The starting design is a 119-residue nanobody that sits against helices and neighboring loops of bacterial muconolactone delta-isomerase. All structures and binding outcomes described here are computed rather than measured.

Target sequence: MEFMVLIKNTYPADGDKDLLASLTKAESARATVLANEGVIKKIWRRPGQKSNVGIWVAADATQLHAAISSLPFFPWLETEIWPLAEHPNDPKRYGEIK

Starting nanobody: QVQLVESGGGLVQAGGTLKLSCAASGSDFSKLIMAWYRQAPGKQRELVASILSFNITDYADSVKGRFTISKDNAENTLYLRMNSLKPEDTAVYYCKAFRNVNKILFEYWGQGTQVTVSS

Predicted starting complex, target first:
């Protein structure tokens, strides 16, 4: 299944900078593993914000939660999640005909 | 409220080994993010090692390969095992804990333990 996932990082602006650096390094490493496994399909920066939107792939909501909760920043992440279903008017389906 | 008490410091010869302990109380220890800092005379306090969620560890370049941070959740104790000690490692070592409550990051410090490495 594909999910649209909006993530906002709420790590405090006055938070410990050493912890921030350690978390950032660990987050990048974990996100790379998830991308190589095909769990993170694509991520975009939302301009001017400490947030991103992406397409995540998981078998169900439980596996999606396990993947997101494995991120080092998880205690500071706010997420909005939309499960996505196939749509009969998806251009990919019409592209197969064309 | 988190309370932190360091122990295990002392005088050691260069090349020696020392194990620091930090006993924690007052919160769910297994969920704390913890770190060791050190401060040499006349220098700023610096991060030595940290242990994040899922026991993910990070080390300052100056101690990488020589020091090991670990947590014992059964004993509510953070450890720093220091091998191949150098005179440059002489400092007061501080235990630090972080607790995230409703997006507020609370920080707690121990009082420190002295480590002196003689040449």
């Amino acid at each position: 299944m594909e999910f649209m996932v909006l993530i906002k990082n709420t790590y405090p602006a006055d938070g410990d900078k050493d912890l921030l650096a350690s978390l950032t390094k660990a987050e990048s490493a974990r996100a790379t593993v998830l991308a190589n496994e095909g769990v993170i399909k694509k991520i975009w920066r939302r301009p001017g914000q400490k947030s991103n939107v992406g397409i995540w792939v998981a078998a169900d909501a439980t596996q999606l939660h396990a993947a997101i909760s494995s991120l080092p920043f998880f205690p500071w992440l706010e997420t909005e999640i939309w499960p996505l279903a196939e749509h009969p008017n998806d251009p990919k389906r019409y592209g197969e005909i064309k | 409220q988190v309370q932190l008490v360091e122990s295990g410091g002392g005088l050691v010869q260069a090349g020696g080994t020392l194990k620091l302990s930090c006993a924690a109380s007052g919160s769910d220890f297994s969920k704390l993010i913890m770190a060791w800092y050190r401060q040499a005379p006349g220098k700023q306090r610096e991060l030595v090692a940290s242990i994040l969620s899922f026991n993910i560890t990070d080390y300052a370049d100056s101690v990488k390969g020589r020091f090991t941070i670990s947590k014992d959740n059964a004993e509510n104790t953070l450890y720093l095992r220091m091998n191949s000690l150098k005179p440059e490692d002489t400092a007061v070592y501080y235990c630090k804990a972080f607790r995230n409550v409703n997006k507020i990051l609370f920080e707690y410090w121990g009082q420190g333990t002295q480590v002196t490495v003689s040449s």

Residues are numbered sequentially along each chain, not by an antibody scheme. The nanobody's CDR2 meets target Ser22, Leu23, Lys25 and Ser70, while framework residues Tyr37 and Leu47 rest against target Asp18. Ile33 of CDR1 and Asn100 and Leu105 of CDR3 gather around target Trp76. CDR3 also forms salt bridges, from Lys96 to target Asp16 and from Lys103 to target Glu78.

Each mutant is made from, and compared with, the working design, which is the highest-ranked sequence up to that point.

## Mutant 1: positions 50 and 96

What happens when the binder takes on two tyrosines, Ser50Tyr in CDR2 and Lys96Tyr in CDR3?

Result: The mutant ranks far lower and is dropped. Ser50 normally hydrogen-bonds to target Ser22, and Lys96 pairs with target Asp16. The mutant cannot be placed reliably on the target, so its contacts are unknown. Crowding at position 50 and loss of charge at 96 are both plausible causes.

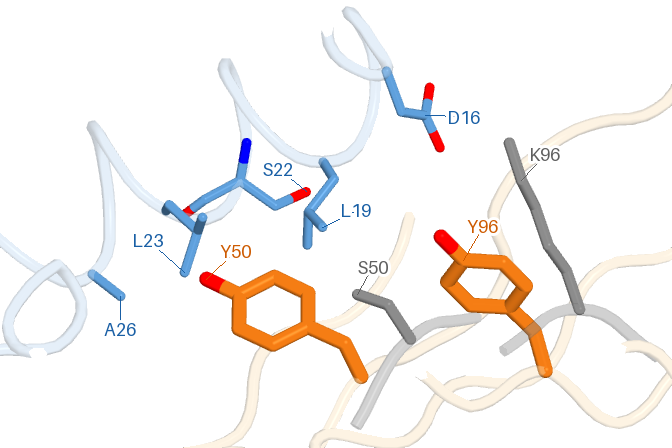
Ser50Tyr and Lys96Tyr are shown near target Asp16, Leu19 and Ser22, with old side chains gray, new ones orange and target residues blue. Each close-up shows one of several predicted models, with close polar atoms joined by dashes; only those that persist from model to model count as bonds in the text.

## Mutant 2: position 103

How does Lys103Leu, which removes a charge from CDR3, affect the complex?

Result: It is predicted to destabilize the complex severely, and lysine stays. Binder Lys103 lies against target Thr10 and forms a salt bridge with Glu78, whereas the leucine mutant has no dependable modelled position. A long, flexible, polar side chain may suit these neighbors better than a branched hydrocarbon, although this does not show that the salt bridge itself is required.

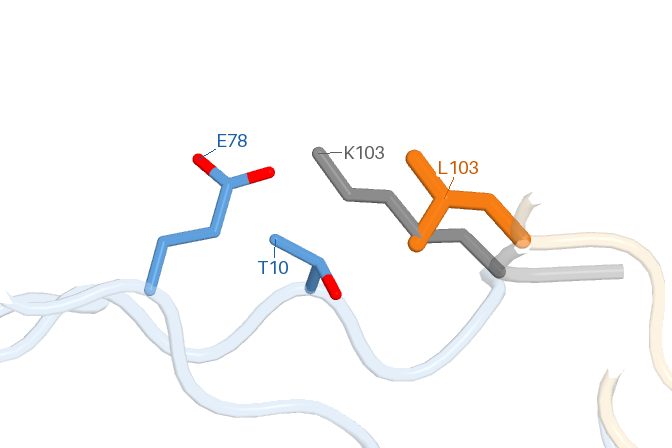
Lys103Leu appears beside target Thr10 and Glu78.

## Mutant 3: position 98

What does one extra hydroxyl group do in the CDR3 substitution Phe98Tyr?

Result: The mutant is predicted to bind more tightly and becomes the working design. Like phenylalanine, tyrosine rests against target Asp16 and Leu19, but it also hydrogen-bonds to Asp16. The gain probably comes from giving this acidic loop residue a polar partner while preserving the ring's contact with the leucine.

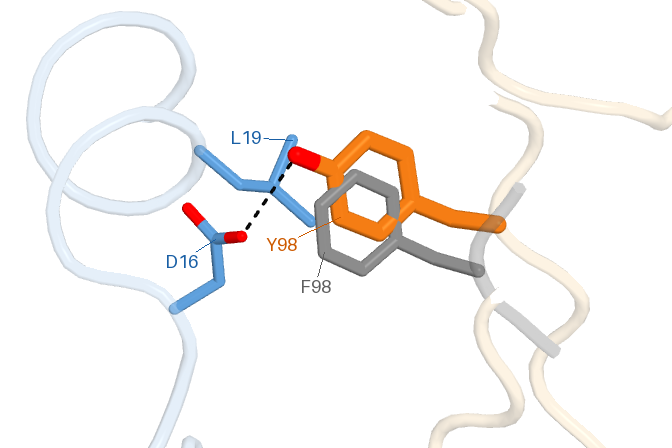
Phe98Tyr is shown with target Asp16 and Leu19.

## Mutant 4: positions 50 and 98

How does the binder fare with two hydroxyls removed by Ser50Ala and Tyr98Phe?

Result: It ranks about the same, so the working design is unchanged. Ala50 gives up the hydrogen bond to target Ser22, and Phe98 the one to target Asp16. Elsewhere, binder Tyr37 switches its hydrogen bond from target Asp18 to Asp16, Phe54 reaches target Ser69, and Leu105 trades target Leu19 for Pro12. These shifts, or the alanine itself, may offset the loss of tyrosine.

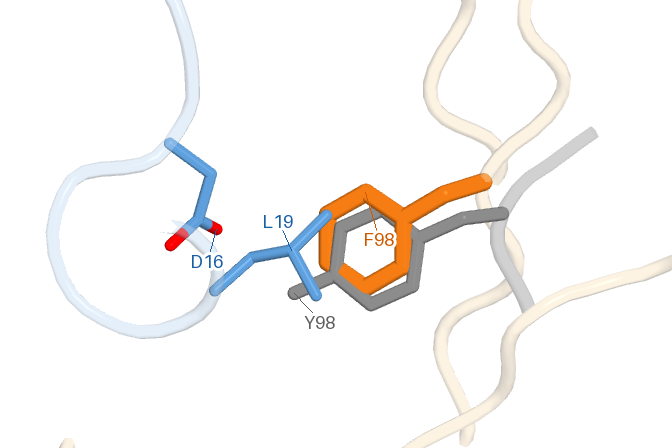
The Tyr98Phe substitution is drawn next to target Asp16 and Leu19.

## Mutant 5: positions 98 and 101

What if Tyr98Phe is paired with Val101Ile in the same CDR3 loop?

Result: The pair is computed to be unfavorable and is not kept. Phe98 still touches target Asp16 and Leu19 but lacks the hydrogen bond, and neither valine nor isoleucine at 101 makes a lasting contact. Binder Asn100 gains a hydrogen bond to target Trp76, and Lys103 a contact with target Thr10. Given mutant 3, the missing hydroxyl is the likelier cause.

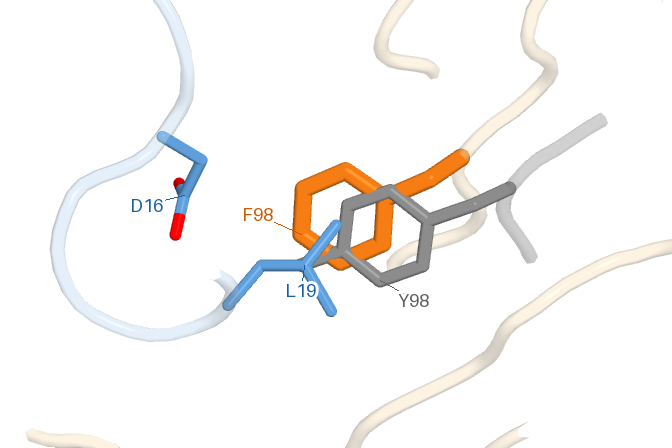
Target Asp16 and Leu19 accompany this view of Tyr98Phe.

## Mutant 6: positions 33 and 96

What follows from Ile33Phe in CDR1 together with Lys96Glu in CDR3?

Result: Predicted binding is much weaker, and both substitutions are discarded. Ile33 leans on target Trp76 and Lys96 pairs with target Asp16, but no trustworthy arrangement emerges for their replacements. Glutamate could repel Asp16, which already has binder Glu107 nearby, and phenylalanine could crowd Trp76. The two effects cannot be separated.

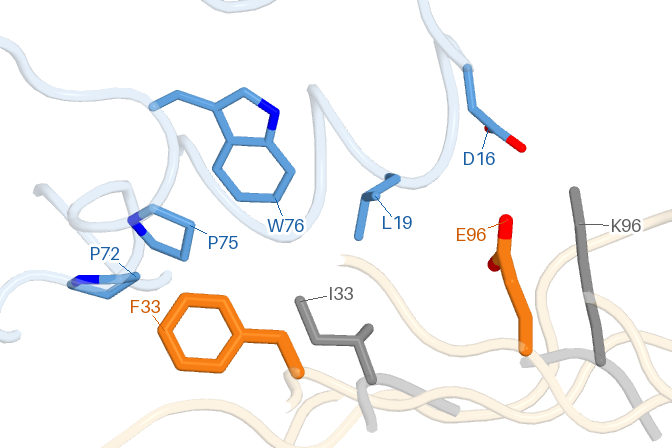
Ile33Phe and Lys96Glu are shown among target Asp16, Leu19, Pro72, Pro75 and Trp76.

## Mutant 7: positions 54 and 98

How does replacing two of the binder's aromatic rings, through Phe54Leu and Tyr98Lys, change its ranking?

Result: It ranks far lower, so both rings stay. Phe54 of CDR2 contacts target Ser70, while Tyr98 covers target Leu19 and hydrogen-bonds to Asp16. The mutant's placement is too uncertain to assign contacts. Lysine could in principle pair with Asp16 but may be a poor substitute for a flat ring, and the change at 54 may also contribute.

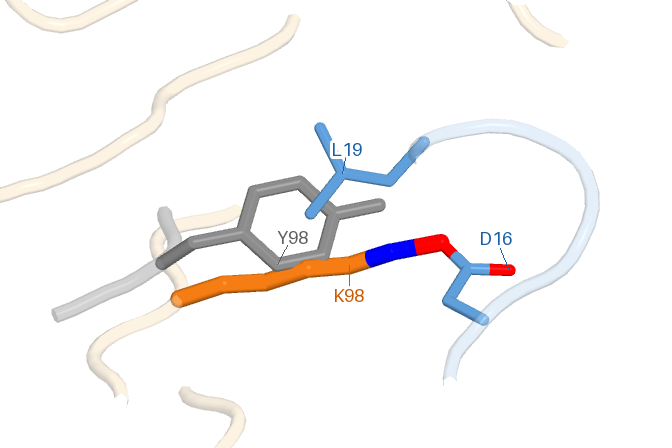
Tyr98Lys is pictured with target Asp16 and Leu19.

## Mutant 8: positions 54 and 58

What is the effect of two aliphatic substitutions in CDR2, Phe54Ile and Asp58Leu?

Result: The mutant is inferior by the score and is set aside. Ile54 loses steady contact with target Ser70. Leu58 still touches target Ser22 and Lys25, but cannot reproduce aspartate's hydrogen bond to the first or salt bridge with the second. The losses at either position could explain the decline.

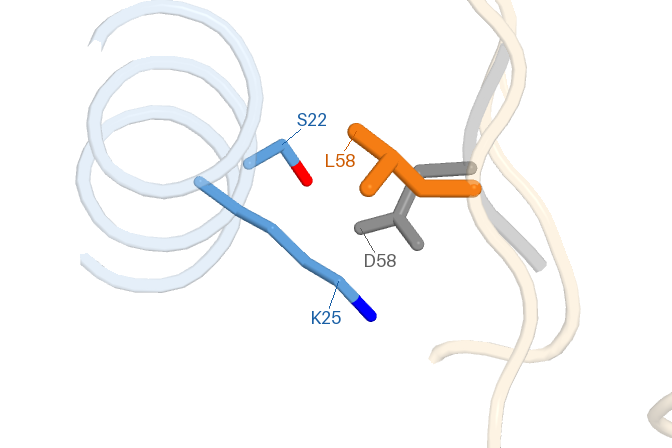
Asp58Leu is shown by target Ser22 and Lys25.

## Mutant 9: positions 54 and 105

How does the complex respond to Phe54Leu in CDR2 combined with Leu105Trp in CDR3?

Result: The combination is computed to be strongly unfavorable and is rejected. Leu54 preserves the contact with target Ser70. Trp105 lies against target Pro12 instead of Leu19, and binder Tyr37 moves its hydrogen bond from target Asp18 to Asp16. The bulky indole may fit poorly here, but Phe54Leu also appears in low-ranking mutant 7 and cannot be cleared.

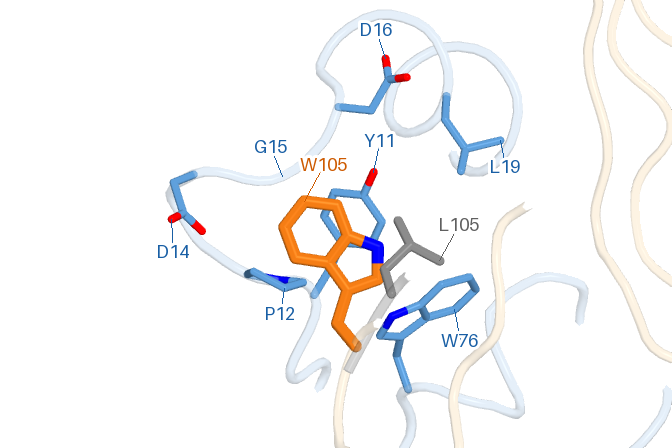
Leu105Trp is drawn with target residues including Tyr11, Pro12, Leu19 and Trp76.

## Mutant 10: positions 100 and 104

What do the CDR3 substitutions Asn100Ala and Ile104Pro do together?

Result: They are predicted to destabilize the complex greatly, and the working design stands. Asn100 hydrogen-bonds to the backbone of target Pro75 and touches Trp76, while Ile104 has no regular partner on the target. No reliable bound structure is obtained for the mutant. Proline restricts the backbone and removes an amide hydrogen, so it could distort CDR3 even from a noncontacting position.

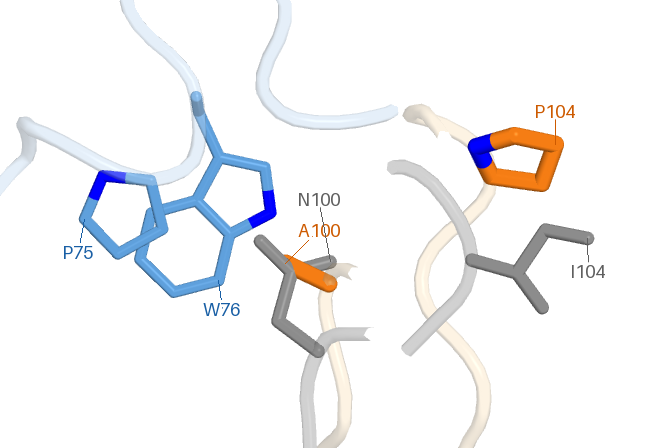
Asn100Ala and Ile104Pro appear with target Pro75 and Trp76.

## Mutant 11: position 99

Does reversing a CDR3 charge with Arg99Glu alter predicted binding?

Result: The ranking is essentially unchanged, and Arg99 is retained. Neither side chain engages the target consistently, which probably explains why either charge is tolerated.

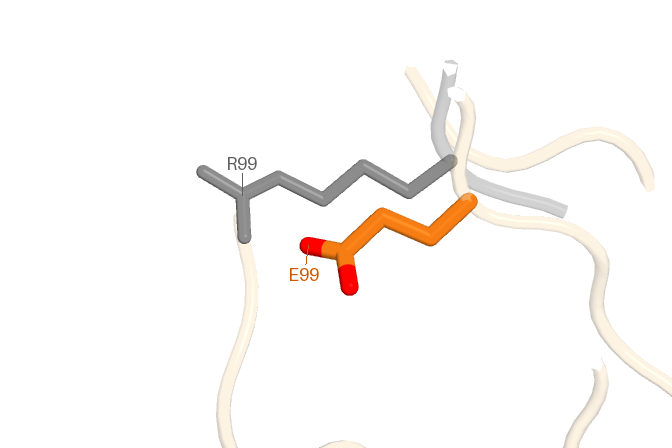
Arg99Glu is shown with no target residue close enough to draw.

## Mutant 12: position 58

What happens when Asp58Glu lengthens the acidic side chain in CDR2?

Result: The mutant is predicted to bind more weakly, so aspartate stays. Glutamate keeps the salt bridge with target Lys25, but touches Ser22 without hydrogen-bonding to it. Charge alone therefore seems insufficient, and the shorter side chain may place its carboxylate better against this helix.

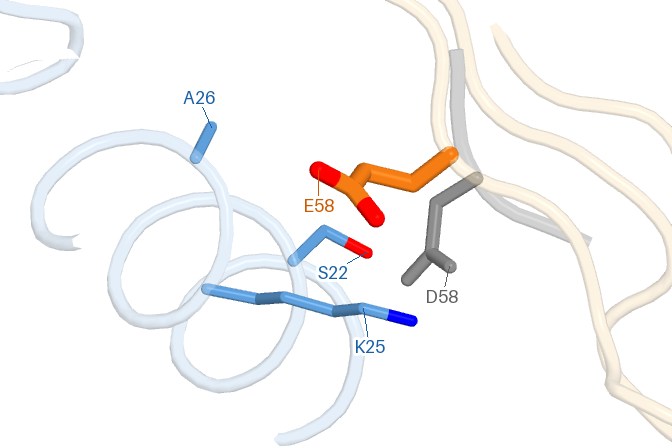
Asp58Glu is displayed beside target Ser22, Lys25 and Ala26.

## Mutant 13: position 58

What happens when Asp58Gly removes that side chain altogether?

Result: This mutant ranks lower and is not adopted. Glycine loses the interactions with target Ser22 and Lys25, and binder Ser50 also loses its hydrogen bond to Ser22. Aspartate may thus help organize a small polar network, though glycine's flexibility could matter too.

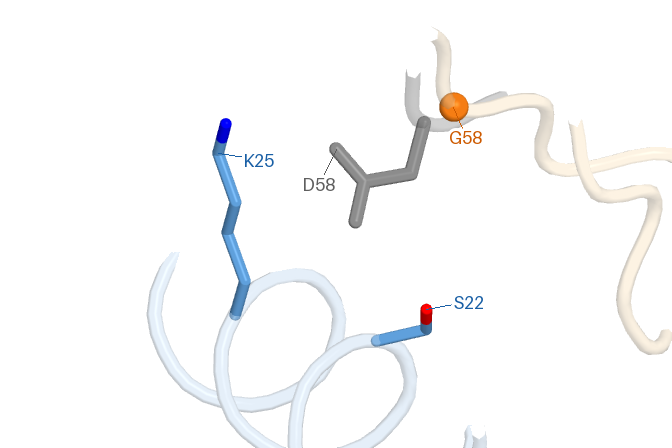
Asp58Gly is shown with target Ser22 and Lys25.

## Mutant 14: positions 58 and 100

How does the binder fare with Asp58Val in CDR2 and Asn100Asp in CDR3?

Result: By the score it is inferior, and neither substitution is carried forward. Val58 touches target Ser22 but offers no hydrogen bond or salt bridge. Asp100 only grazes target Pro75 and Trp76, plausibly because a carboxylate cannot donate a hydrogen bond to a backbone carbonyl and suits nonpolar rings poorly. New contacts from binder Phe54 to target Ser69 and from Ile56 to target Pro72 apparently do not compensate.

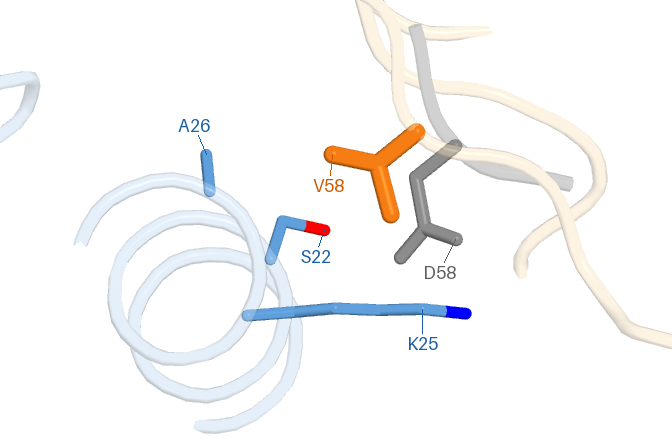
Asp58Val is drawn near target Ser22, Lys25 and Ala26.

## Mutant 15: positions 100 and 101

What comes of combining Asn100Ala with its CDR3 neighbor Val101Ile?

Result: The pair is computed to be favorable, and both join Tyr98 in the working design. Ala100 gives up the backbone hydrogen bond and nestles against target Pro75 and Trp76, while residue 101 still makes no lasting contact. Binder Leu105 gains contact with target Trp76, and Lys103 touches target Thr10 but loses its salt bridge with Glu78.

A small nonpolar group plausibly suits the two target rings, although neither substitution is tested alone. Since alanine is acceptable here, proline becomes the stronger suspect in mutant 10.

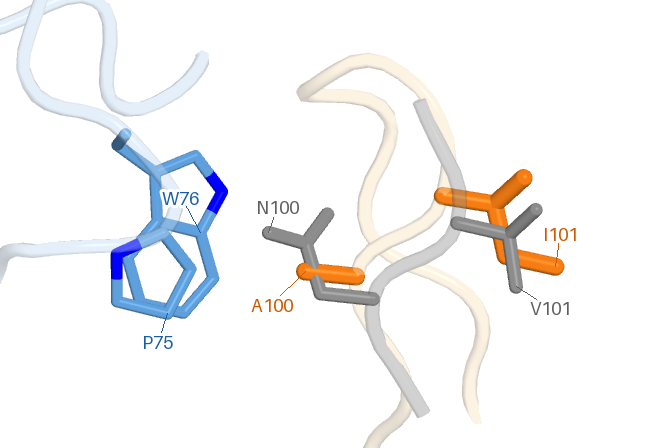
Asn100Ala and Val101Ile are shown alongside target Pro75 and Trp76.

## Mutant 16: positions 53 and 104

What is the effect of Ser53Leu in CDR2 together with Ile104Arg in CDR3?

Result: The substitutions are predicted to stabilize the complex, and both enter the working design. Neither original residue contacts the target steadily, and the new ones only brush it, Leu53 at Pro75 and Arg104 at Trp76. Binder Ile33 gains contact with target Trp76 and Leu105 with target Gly15, while Lys103 stops resting on target Thr10 and Glu78. The loops may settle differently, but the contacts do not clearly explain the gain.

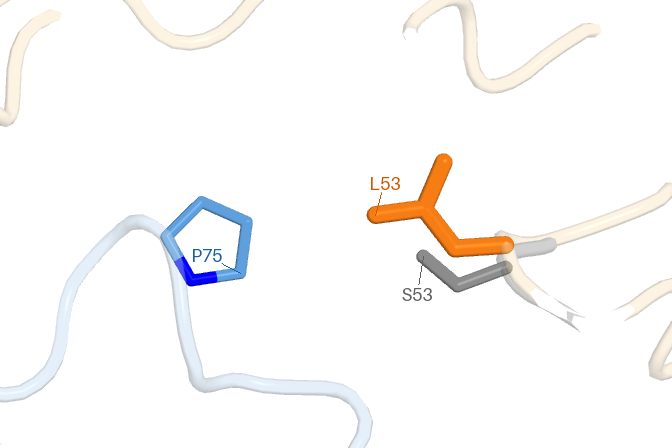
Ser53Leu appears next to target Pro75.

## Mutant 17: positions 99 and 104

How do Arg99Glu and Arg104Pro, both in CDR3, affect the design?

Result: It ranks far lower, and both arginines stay. Arg99 has no persistent target contact and Arg104 only skims target Trp76, yet the mutant cannot be positioned with confidence. Arg99Glu alone is neutral in an earlier working design, and both mutants with Pro104 fall sharply, which suggests that proline disrupts the loop's shape.

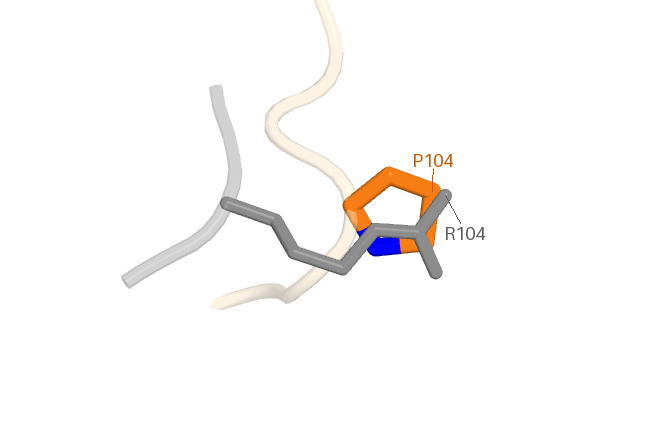
Arg104Pro is laid onto the earlier design's pose, with no target residue near enough to draw.

## The final design and what the target favors

The best design overall is mutant 16, which carries Ser53Leu, Phe98Tyr, Asn100Ala, Val101Ile and Ile104Arg. It ranks far higher than the starting nanobody, and its interface is predicted with confidence.

Final nanobody: QVQLVESGGGLVQAGGTLKLSCAASGSDFSKLIMAWYRQAPGKQRELVASILLFNITDYADSVKGRFTISKDNAENTLYLRMNSLKPEDTAVYYCKAYRAINKRLFEYWGQGTQVTVSS

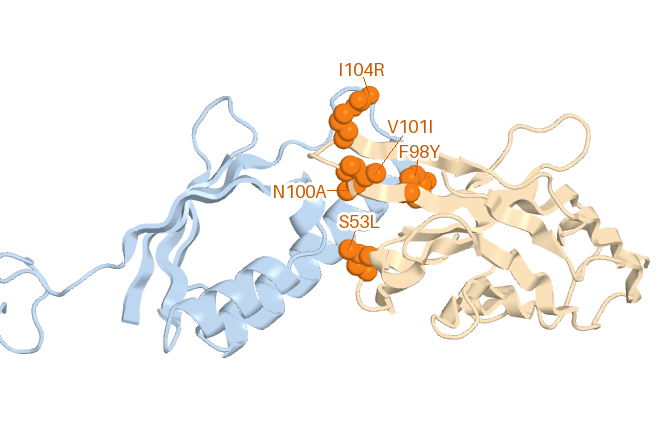
The whole final complex is shown with the target pale blue, the binder pale orange and the side chains that differ from the start as orange spheres.

Around target Asp16 and Leu19, the predictions favor a ring that can also donate a hydrogen bond. Binder Tyr98 supplies this and is the only gain traced to a single substitution. Nearby, the favored design keeps positive Lys96 paired with target Asp16, and Tyr37 hydrogen-bonded to target Asp18.

On the target's nonpolar patch of Leu19, Pro75 and Trp76, the predictions favor small or medium aliphatic side chains, namely binder Ile33, Ala100 and Leu105, though the evidence comes from paired substitutions. Lysine is preferred to leucine at 103. In the final model it hydrogen-bonds to target Trp76 through its own backbone and also to the backbone of Leu77, so its original salt bridge appears dispensable.

In CDR2, the predictions favor a short acidic side chain, Asp58, opposite target Lys25. The final model also retains Ser50 and Leu52 against the same helix and Phe54 against target Ser70.

The predictions argue against replacing Asp58 and against proline at 104. With less certainty about the individual culprit, they also disfavor losing the positive charge at 96, losing the rings at 54 and 98, and introducing bulky aromatics at 33, 50 or 105.